The target was 3-hydroxyacyl-[acyl-carrier-protein] dehydratase FabZ.

Target sequence: MDIREIQAALPHRYPMLLVDRVLEVSDDHIVAIKNVTINEPFFNGHFPHYPVMPGVLIMEALAQTAGVLELSKEENKGKLVFYAGMDKVKFKKQVVPGDQLVMTATFIKRRGTIAVVEARAEVDGKLAASGTLTFACGQ

Starting minibinder: GSPFAEMFKNPELKDLFFEVAALIKKSNPGSVSFDDLMGLPDEGKLSEEDEEEFERLFLEYLREHRQ

Predicted starting complex, target first:
């Protein structure tokens, strides 16, 4: 799934869109990437001599990865996704320019409009961040 | 001008950033630090000045979005 397909699923645009390409997708599982470059808008001021991706935005990228899966489903097309929770959040390593985030989201429960997702972001096969995401998909 | 002022010049990025930060802090009380939120786990640390400014901006966001 390329960037045009991602943009058809997600409403996010520059500088808010944090998913570059989907590598794998099934009914309940998605693997996607974001290339972290020196030109990312969030490096402007964070930090002038030490560019590092904010942990908040790593979690947002995981949420968007899960959102691509849900909003690409025909029954959910055009719906809004609301963040209801981000539990068991862990940050393990810094993410810097030149890194590629490999983001995996696995849907473990769906009940009505609520979905629970286990998500991880890895760089070079090592965990950078993880958490359990809870979404509400609405109208 | 603070270093955060440049990153948060886009108000939509600022609002999204703090919405997610607030959700993480609320959902993980005592287990996620401001250093973590800024991408500095383990050996990384915000300077005292940057941490105070981040906290000020965060509290300002919460005040504006309080029910």
């Amino acid at each position: 799934m390329d960037i045009r397909e991602i943009q058809a699923a997600l409403p996010h645009r520059y500088p808010m869109l944090l998913v570059d390409r989907v590598l794998e997708v099934s009914d309940d599982h998605i693997v996607a990437i974001k290339n972290v470059t020196i030109n990312e808008p969030f490096f402007n001021g964070h930090f002038p001599h030490y560019p590092v991706m904010p942990g908040v935005l790593i979690m947002e990228a995981l949420a968007q990865t899960a959102g691509v899966l849900e909003l690409s489903k025909e029954e959910n097309k055009g719906k809004l996704v609301f963040y209801a929770g981000m539990d068991k959040v862990k940050f393990k390593k810094q993410v810097v320019p030149g890194d590629q985030l490999v983001m995996t989201a696995t849907f473990i429960k769906r009940r009505g409009t609520i979905a629970v997702v286990e998500a991880r972001a890895e760089v070079d096969g090592k965990l950078a961040a993880s958490g359990t995401l809870t979404f509400a998909c609405g109208q | 001008g603070s270093p955060f002022a440049e990153m948060f010049k886009n108000p939509e990025l600022k609002d999204l950033f703090f919405e997610v930060a607030a959700l993480i802090k609320k959902s993980n009380p005592g287990s996620v630090s401001f250093d973590d939120l800024m991408g500095l786990p383990d050996e990384g640390k915000l300077s005292e000045e940057d941490e105070e400014e981040f906290e000020r901006l965060f509290l300002e966001y919460l005040r504006e979005h309080r029910q």

All structures here are computed models of the binder with its target, and all outcomes are predictions drawn from them rather than measurements.

## Variant 1: positions 13 and 44

Mutating the binder from L to Y at position 13 and G to H at position 44 was predicted to be harmless but no improvement, so the starting design remained the baseline. In helix 2, L13 had only grazed target M16, whereas Y13 reached target F42 and L57. The new loop histidine met target Y50. Losses elsewhere, including binder M7's contact with target F42, may have offset these gains.

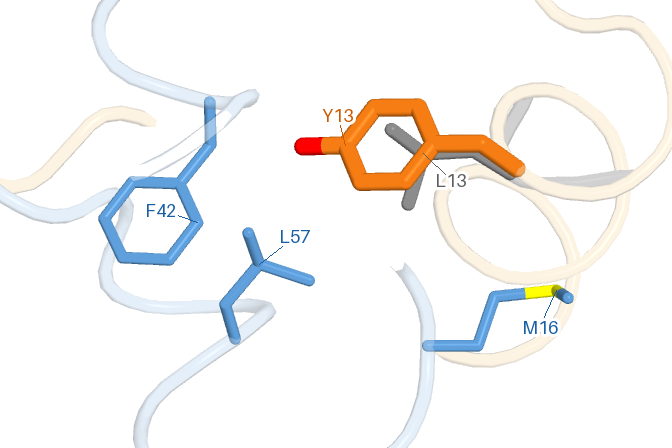
L to Y at position 13, with the old side chain gray, the new one orange, and target M16, F42 and L57 blue. Dashes in these pictures mark polar contacts in a single prediction; the discussion ignores those that don't recur across predictions.

## Variant 2: positions 32 and 40

V to A at position 32 with L to V at position 40 was computed to be unfavorable. Both mutations shortened hydrophobic loop side chains. Binder A32 no longer reached target V89, and V40 gave up target F47 and Y50 while gaining a backbone hydrogen bond to target Q94. The lost nonpolar contact probably outweighed that bond, and neither mutation was kept.

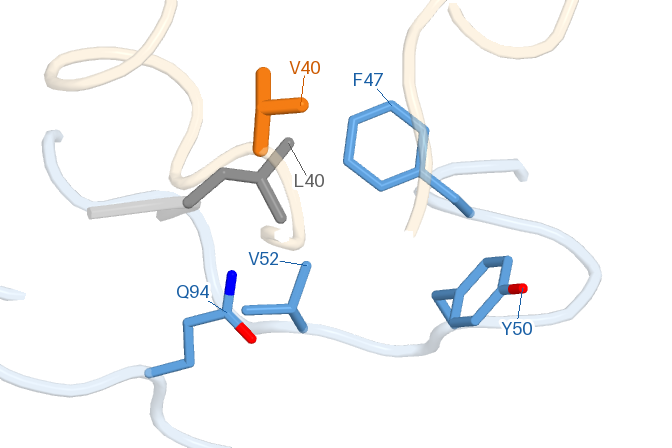
L to V at position 40, with target F47, Y50, V52 and Q94.

## Variant 3: position 24

On its own, I to L at position 24 was computed to be neutral. This helix 2 residue still lay against target M59, M86 and V89 and added V56, while binder A21 lost V56 and binder S27 and N28 lost target D87. The hydrophobic patch appeared to accept either isomer. The baseline retained isoleucine.

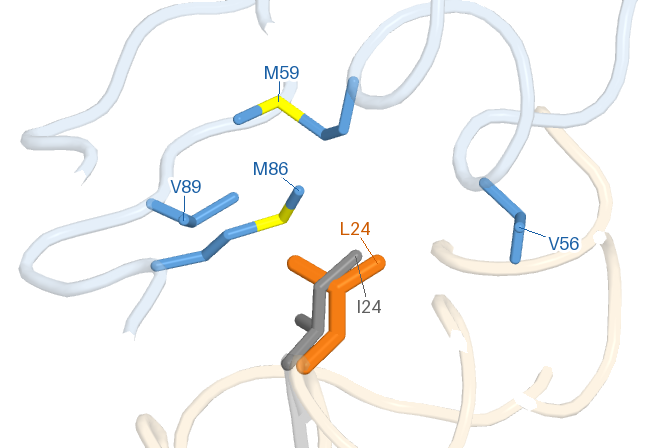
I to L at position 24, with target V56, M59, M86 and V89.

## Variant 4: positions 12, 17, 28 and 39

Together, E to Q at position 12, F to L at position 17, N to Q at position 28 and G to S at position 39 were predicted to be very harmful and were dropped. The variant could not be placed reliably on the target. In the baseline, binder F17 covered target P54, V56 and L57, and binder N28 hydrogen-bonded to the target backbone at M86, K88 and V89. A smaller hydrophobe or a longer amide could have disturbed these fits, but no cause was isolated.

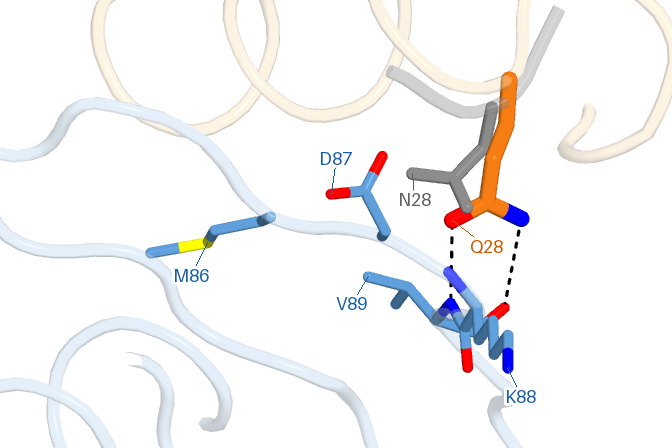
N to Q at position 28, with target M86, D87, K88 and V89.

## Variant 5: positions 17 and 23

The pairing of F to S at position 17 and L to I at position 23, both in helix 2, was computed to be unfavorable and left the baseline unchanged. Binder I23 preserved leucine's contacts with target Y83, G85 and M86. The small, polar S17 lost target P54 and only skimmed V56 and L57, making removal of the aromatic ring the likelier cause.

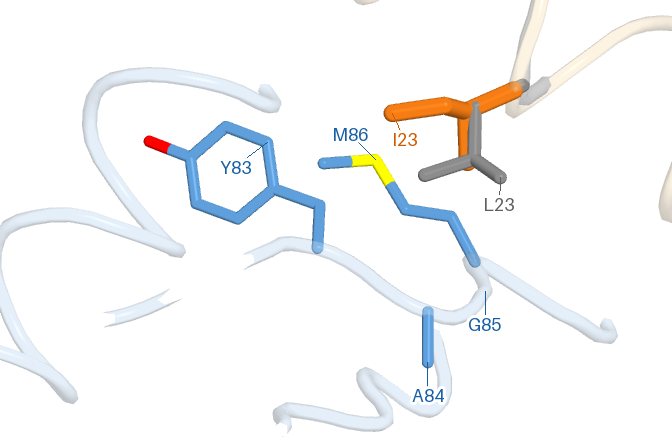
L to I at position 23, with target Y83, A84, G85 and M86.

## Variant 6: position 13

A single mutation, L to F at position 13, was predicted to be helpful and entered the baseline. Where leucine had brushed target M16, phenylalanine settled against target P15, M16 and L57, suggesting that a larger nonpolar ring filled this patch better. Tyrosine had brought no gain in variant 1, perhaps because of its hydroxyl or the accompanying mutation.

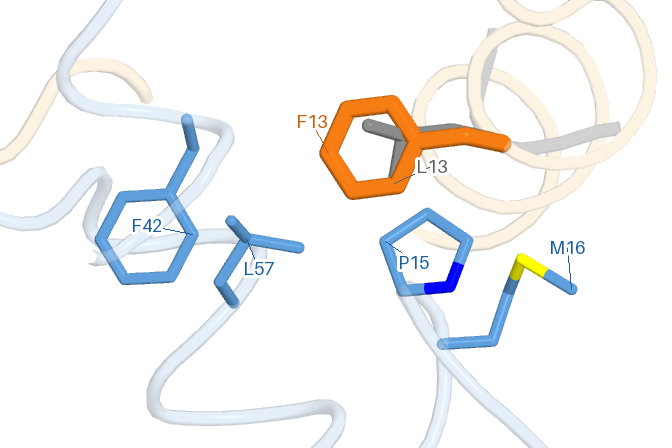
L to F at position 13, with target P15, M16, F42 and L57.

## Variant 7: positions 16 and 38

L to R at position 16 plus M to R at position 38 was computed to be strongly unfavorable, and neither was retained. Binder L16 had rested against target M16 and E60. R16 formed a salt bridge with E60 and hydrogen bonds to target H12 and Y83, while binder R38 kept only its backbone hydrogen bond to target H46. The new polar contacts may not have repaid the cost of removing charged groups from water.

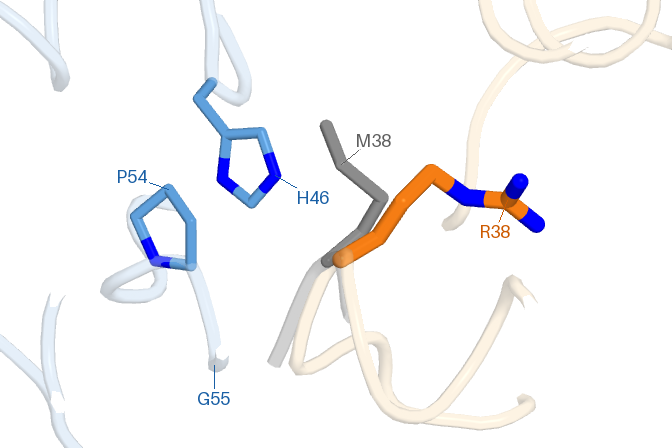
M to R at position 38, with target H46, P54 and G55.

## Variant 8: positions 6, 16, 28 and 39

This variant combined E to S at position 6, L to V at position 16, N to W at position 28 and G to F at position 39, and was predicted to be harmful. Binder S6 lost the hydrogen bond to target N44, and W28 bonded to the target backbone at V89 but no longer at M86 or K88. Binder F39 gained contact along target F91 to Q94, apparently too little compensation. The baseline stood.

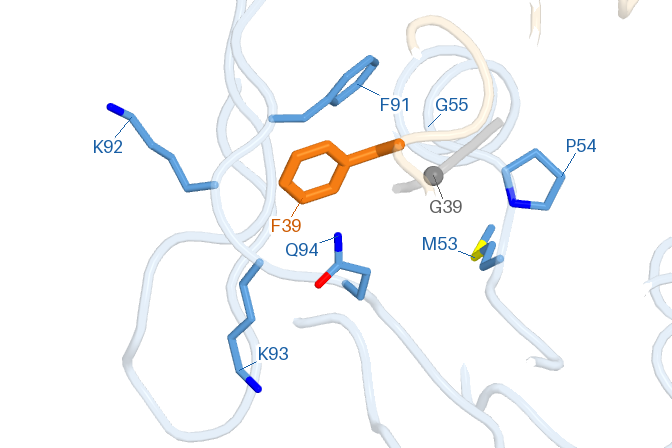
G to F at position 39, with target M53 to G55 and F91 to Q94.

## Variant 9: positions 7, 41, 42 and 64

M to F at position 7, P to L at position 41, D to M at position 42 and E to R at position 64 were jointly computed to be highly unfavorable and were discarded. No dependable complex emerged to explain why. In the baseline, binder M7 had contacted target F42, H46 and P54, and binder P41 had lain along target F91 to K93, whereas the other two sites made little or no contact.

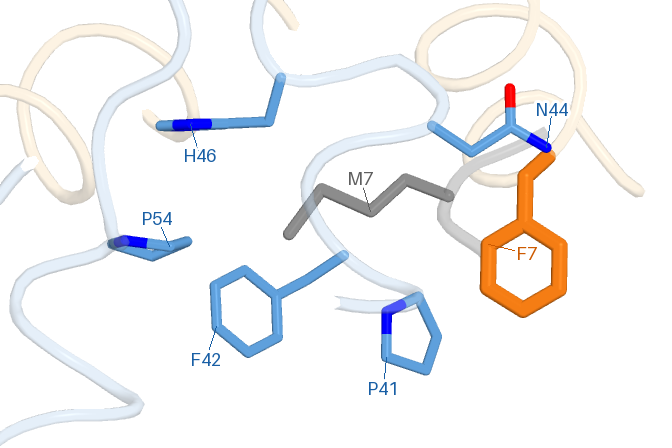
M to F at position 7, overlaid on the baseline pose, with target F42, N44, H46 and P54.

## Variant 10: positions 7, 24, 40 and 42

Combining M to F at position 7, I to V at position 24, L to N at position 40 and D to E at position 42 was predicted to be very harmful. Binder F7 reproduced methionine's contacts. However, V24 fell short of target M59, and the polar N40 lost target Y50 and V52. Thinner hydrophobic contact at those two sites was a plausible cause, and nothing was carried forward.

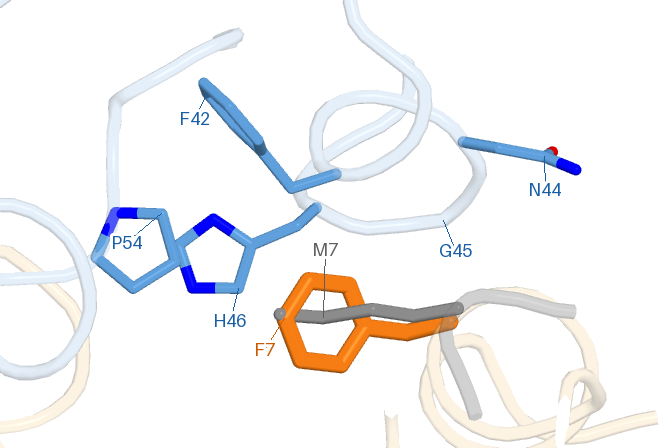
M to F at position 7, with target F42, N44, G45, H46 and P54.

## Variant 11: positions 6, 27, 32 and 38

E to R at position 6, S to G at position 27, V to I at position 32 and M to A at position 38 were computed to be favorable as a set, and all joined the baseline. The larger I32 reached target F91 as well as V89, a possible source of the gain, though none was isolated. Binder R6 still hydrogen-bonded to target N44, and A38 kept the backbone bond to target H46 without methionine's packing. G27 largely gave up target M86 and D87.

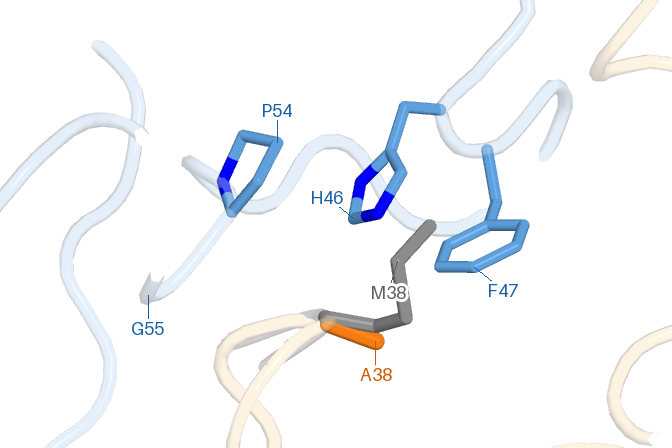
M to A at position 38, with target H46, F47, P54 and G55.

## Variant 12: positions 4 and 39

With F to W at position 4 and G to R at position 39, the variant was computed to be strongly unfavorable and was set aside. Its placement on the target was uncertain. Binder F4 had lightly touched target H46 and F47, and G39 had sat close to target V52 to G55 and Q94. Added bulk or charge may have been hard to accommodate.

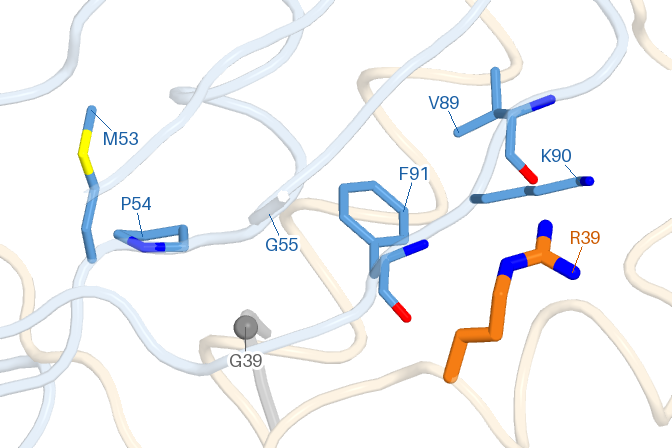
G to R at position 39, overlaid on the baseline pose, with target M53 to G55 and V89 to F91.

## Variant 13: positions 23 and 42

L to I at position 23 and D to P at position 42 were together predicted to be helpful, giving a new baseline. Binder L23 had by then contacted only target Y83, and I23 recovered G85 and M86. Binder P42 hardly met the target, but nearby L40 gained target F47 and a backbone hydrogen bond to target Q94, which binder E43 also reached. Proline may have steadied the loop, although the two effects were not separated.

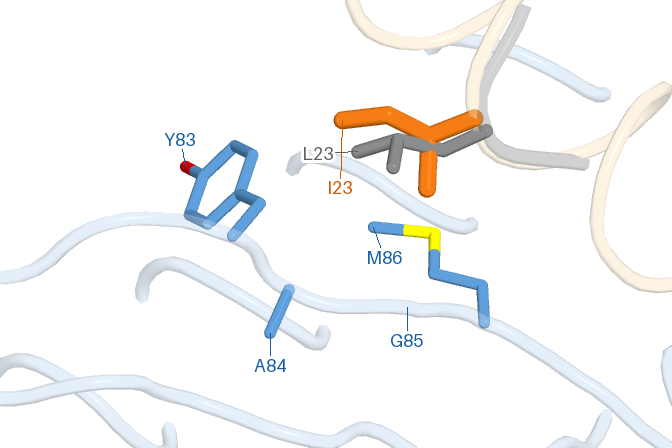
L to I at position 23, with target Y83 to M86.

## Variant 14: positions 13, 23, 39 and 40

The set of F to P at position 13, I to T at position 23, G to Y at position 39 and L to F at position 40 was predicted to be severely harmful and was not adopted. Without a trustworthy model of the complex, the cause remained open. Proline could have distorted helix 2 while removing the ring from target P15 and L57, and adjacent aromatics could have crowded the binder's loop.

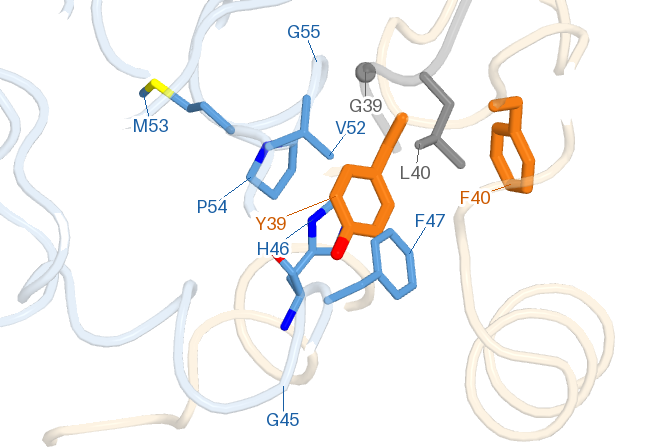
L to F at position 40 and G to Y at position 39, overlaid on the baseline pose, with target G45 to F47 and V52 to G55.

## Variant 15: positions 10, 20, 32 and 36

N to E at position 10, V to R at position 20, I to A at position 32 and D to P at position 36 were computed to be very unfavorable in combination, so the baseline held. Binder R20 gained a salt bridge with target E60 but lost the nonpolar V56 and M86. A32 lost target V89 and F91. Binder P36 also left F91, and neighboring L37 lost its backbone hydrogen bond with target G55, possibly because proline reshaped helix 3.

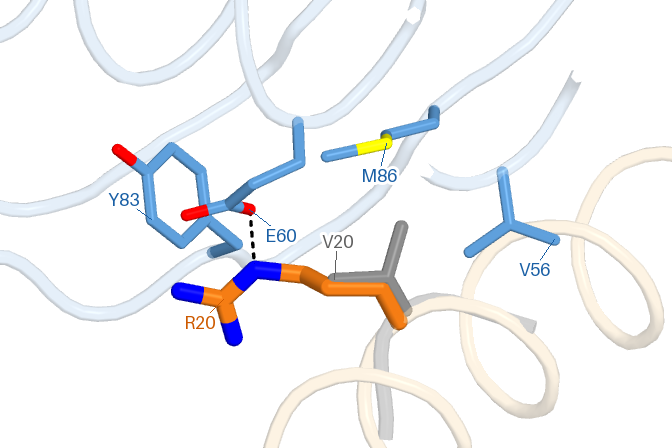
V to R at position 20, with target V56, E60, Y83 and M86.

## Variant 16: positions 6, 13, 23 and 40

Introducing R to A at position 6, F to M at position 13, I to V at position 23 and L to Y at position 40 was predicted to be very harmful, and none was kept. The first three sites retained their target partners. Binder Y40 lost target Y50 and V52, and binder E43 lost target Q94. This suggested a poorer loop fit but did not fully explain so large a decline.

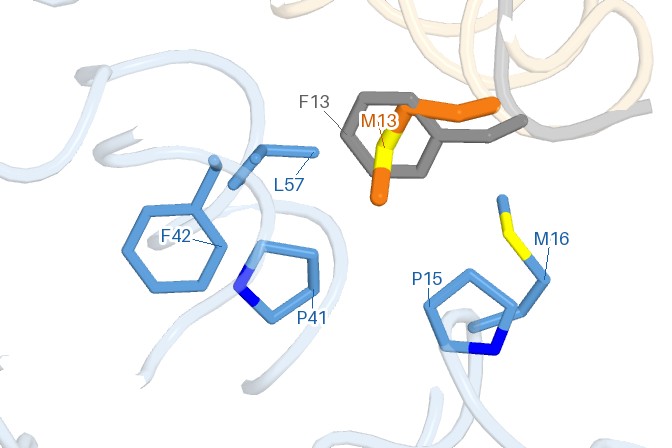
F to M at position 13, with target P15, M16, F42 and L57.

## Variant 17: positions 17, 20, 37 and 38

F to Y at position 17, V to S at position 20, L to Y at position 37 and A to Q at position 38 were collectively computed to be strongly unfavorable and were left out. No reliable binding arrangement was found. Binder F17, V20 and L37 had all contacted target V56, so adding hydroxyl groups around that nonpolar residue may have disrupted the cluster.

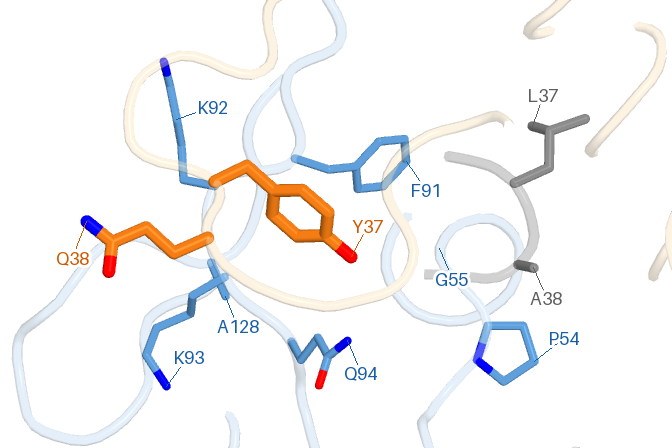
L to Y at position 37 and A to Q at position 38, overlaid on the baseline pose, with target P54, G55 and F91 to Q94.

## The resulting design and what FabZ favored

Variant 13 was the best design overall and was computed to be far more favorable than the start. Its mutated residues were R6, F13, I23, G27, I32, A38 and P42.

Final sequence: GSPFARMFKNPEFKDLFFEVAAIIKKGNPGSISFDDLAGLPPEGKLSEEDEEEFERLFLEYLREHRQ

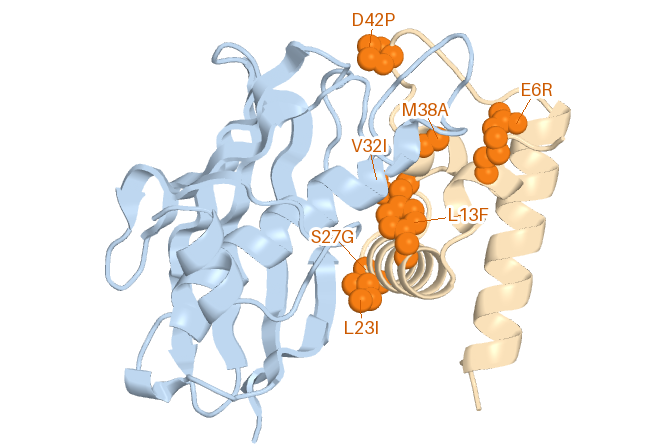
The final complex, with the target pale blue, the binder pale orange and side chains that differ from the start as orange spheres.

The predictions favored a hydrophobic face on binder helix 2. F13, the only improvement isolated by a single mutation, covered target P15 and L57, and F17 covered target P54, V56 and L57. Aliphatic side chains at binder positions 16, 20, 23 and 24 met the surface formed by target M16, V56, M59, E60, Y83 and M86. Beyond that helix, the preferred design placed M7 against target F42 and H46, I32 against target V89 and F91, and L40 against target F47, Y50 and V52, with proline nearby at binder position 42.

The favored hydrogen bonds relied on backbone atoms. Binder N28 addressed the target backbone at M86, K88 and V89, while the binder's own backbone linked M7 to target N44, L37 to target G55 and V56, A38 to target H46 and L40 to target Q94. Small residues sufficed at binder positions 27 and 38.

The predictions disfavored arginine at binder positions 16 and 20 despite salt bridges to target E60, alanine at position 32, and every tested replacement of binder F17, N28, G39 or L40. These cautions all came from variants with several mutations, so they were less certain for any one residue than for the overall pattern, in which preserving hydrophobic coverage and backbone hydrogen bonds fared better than trading them for new contacts.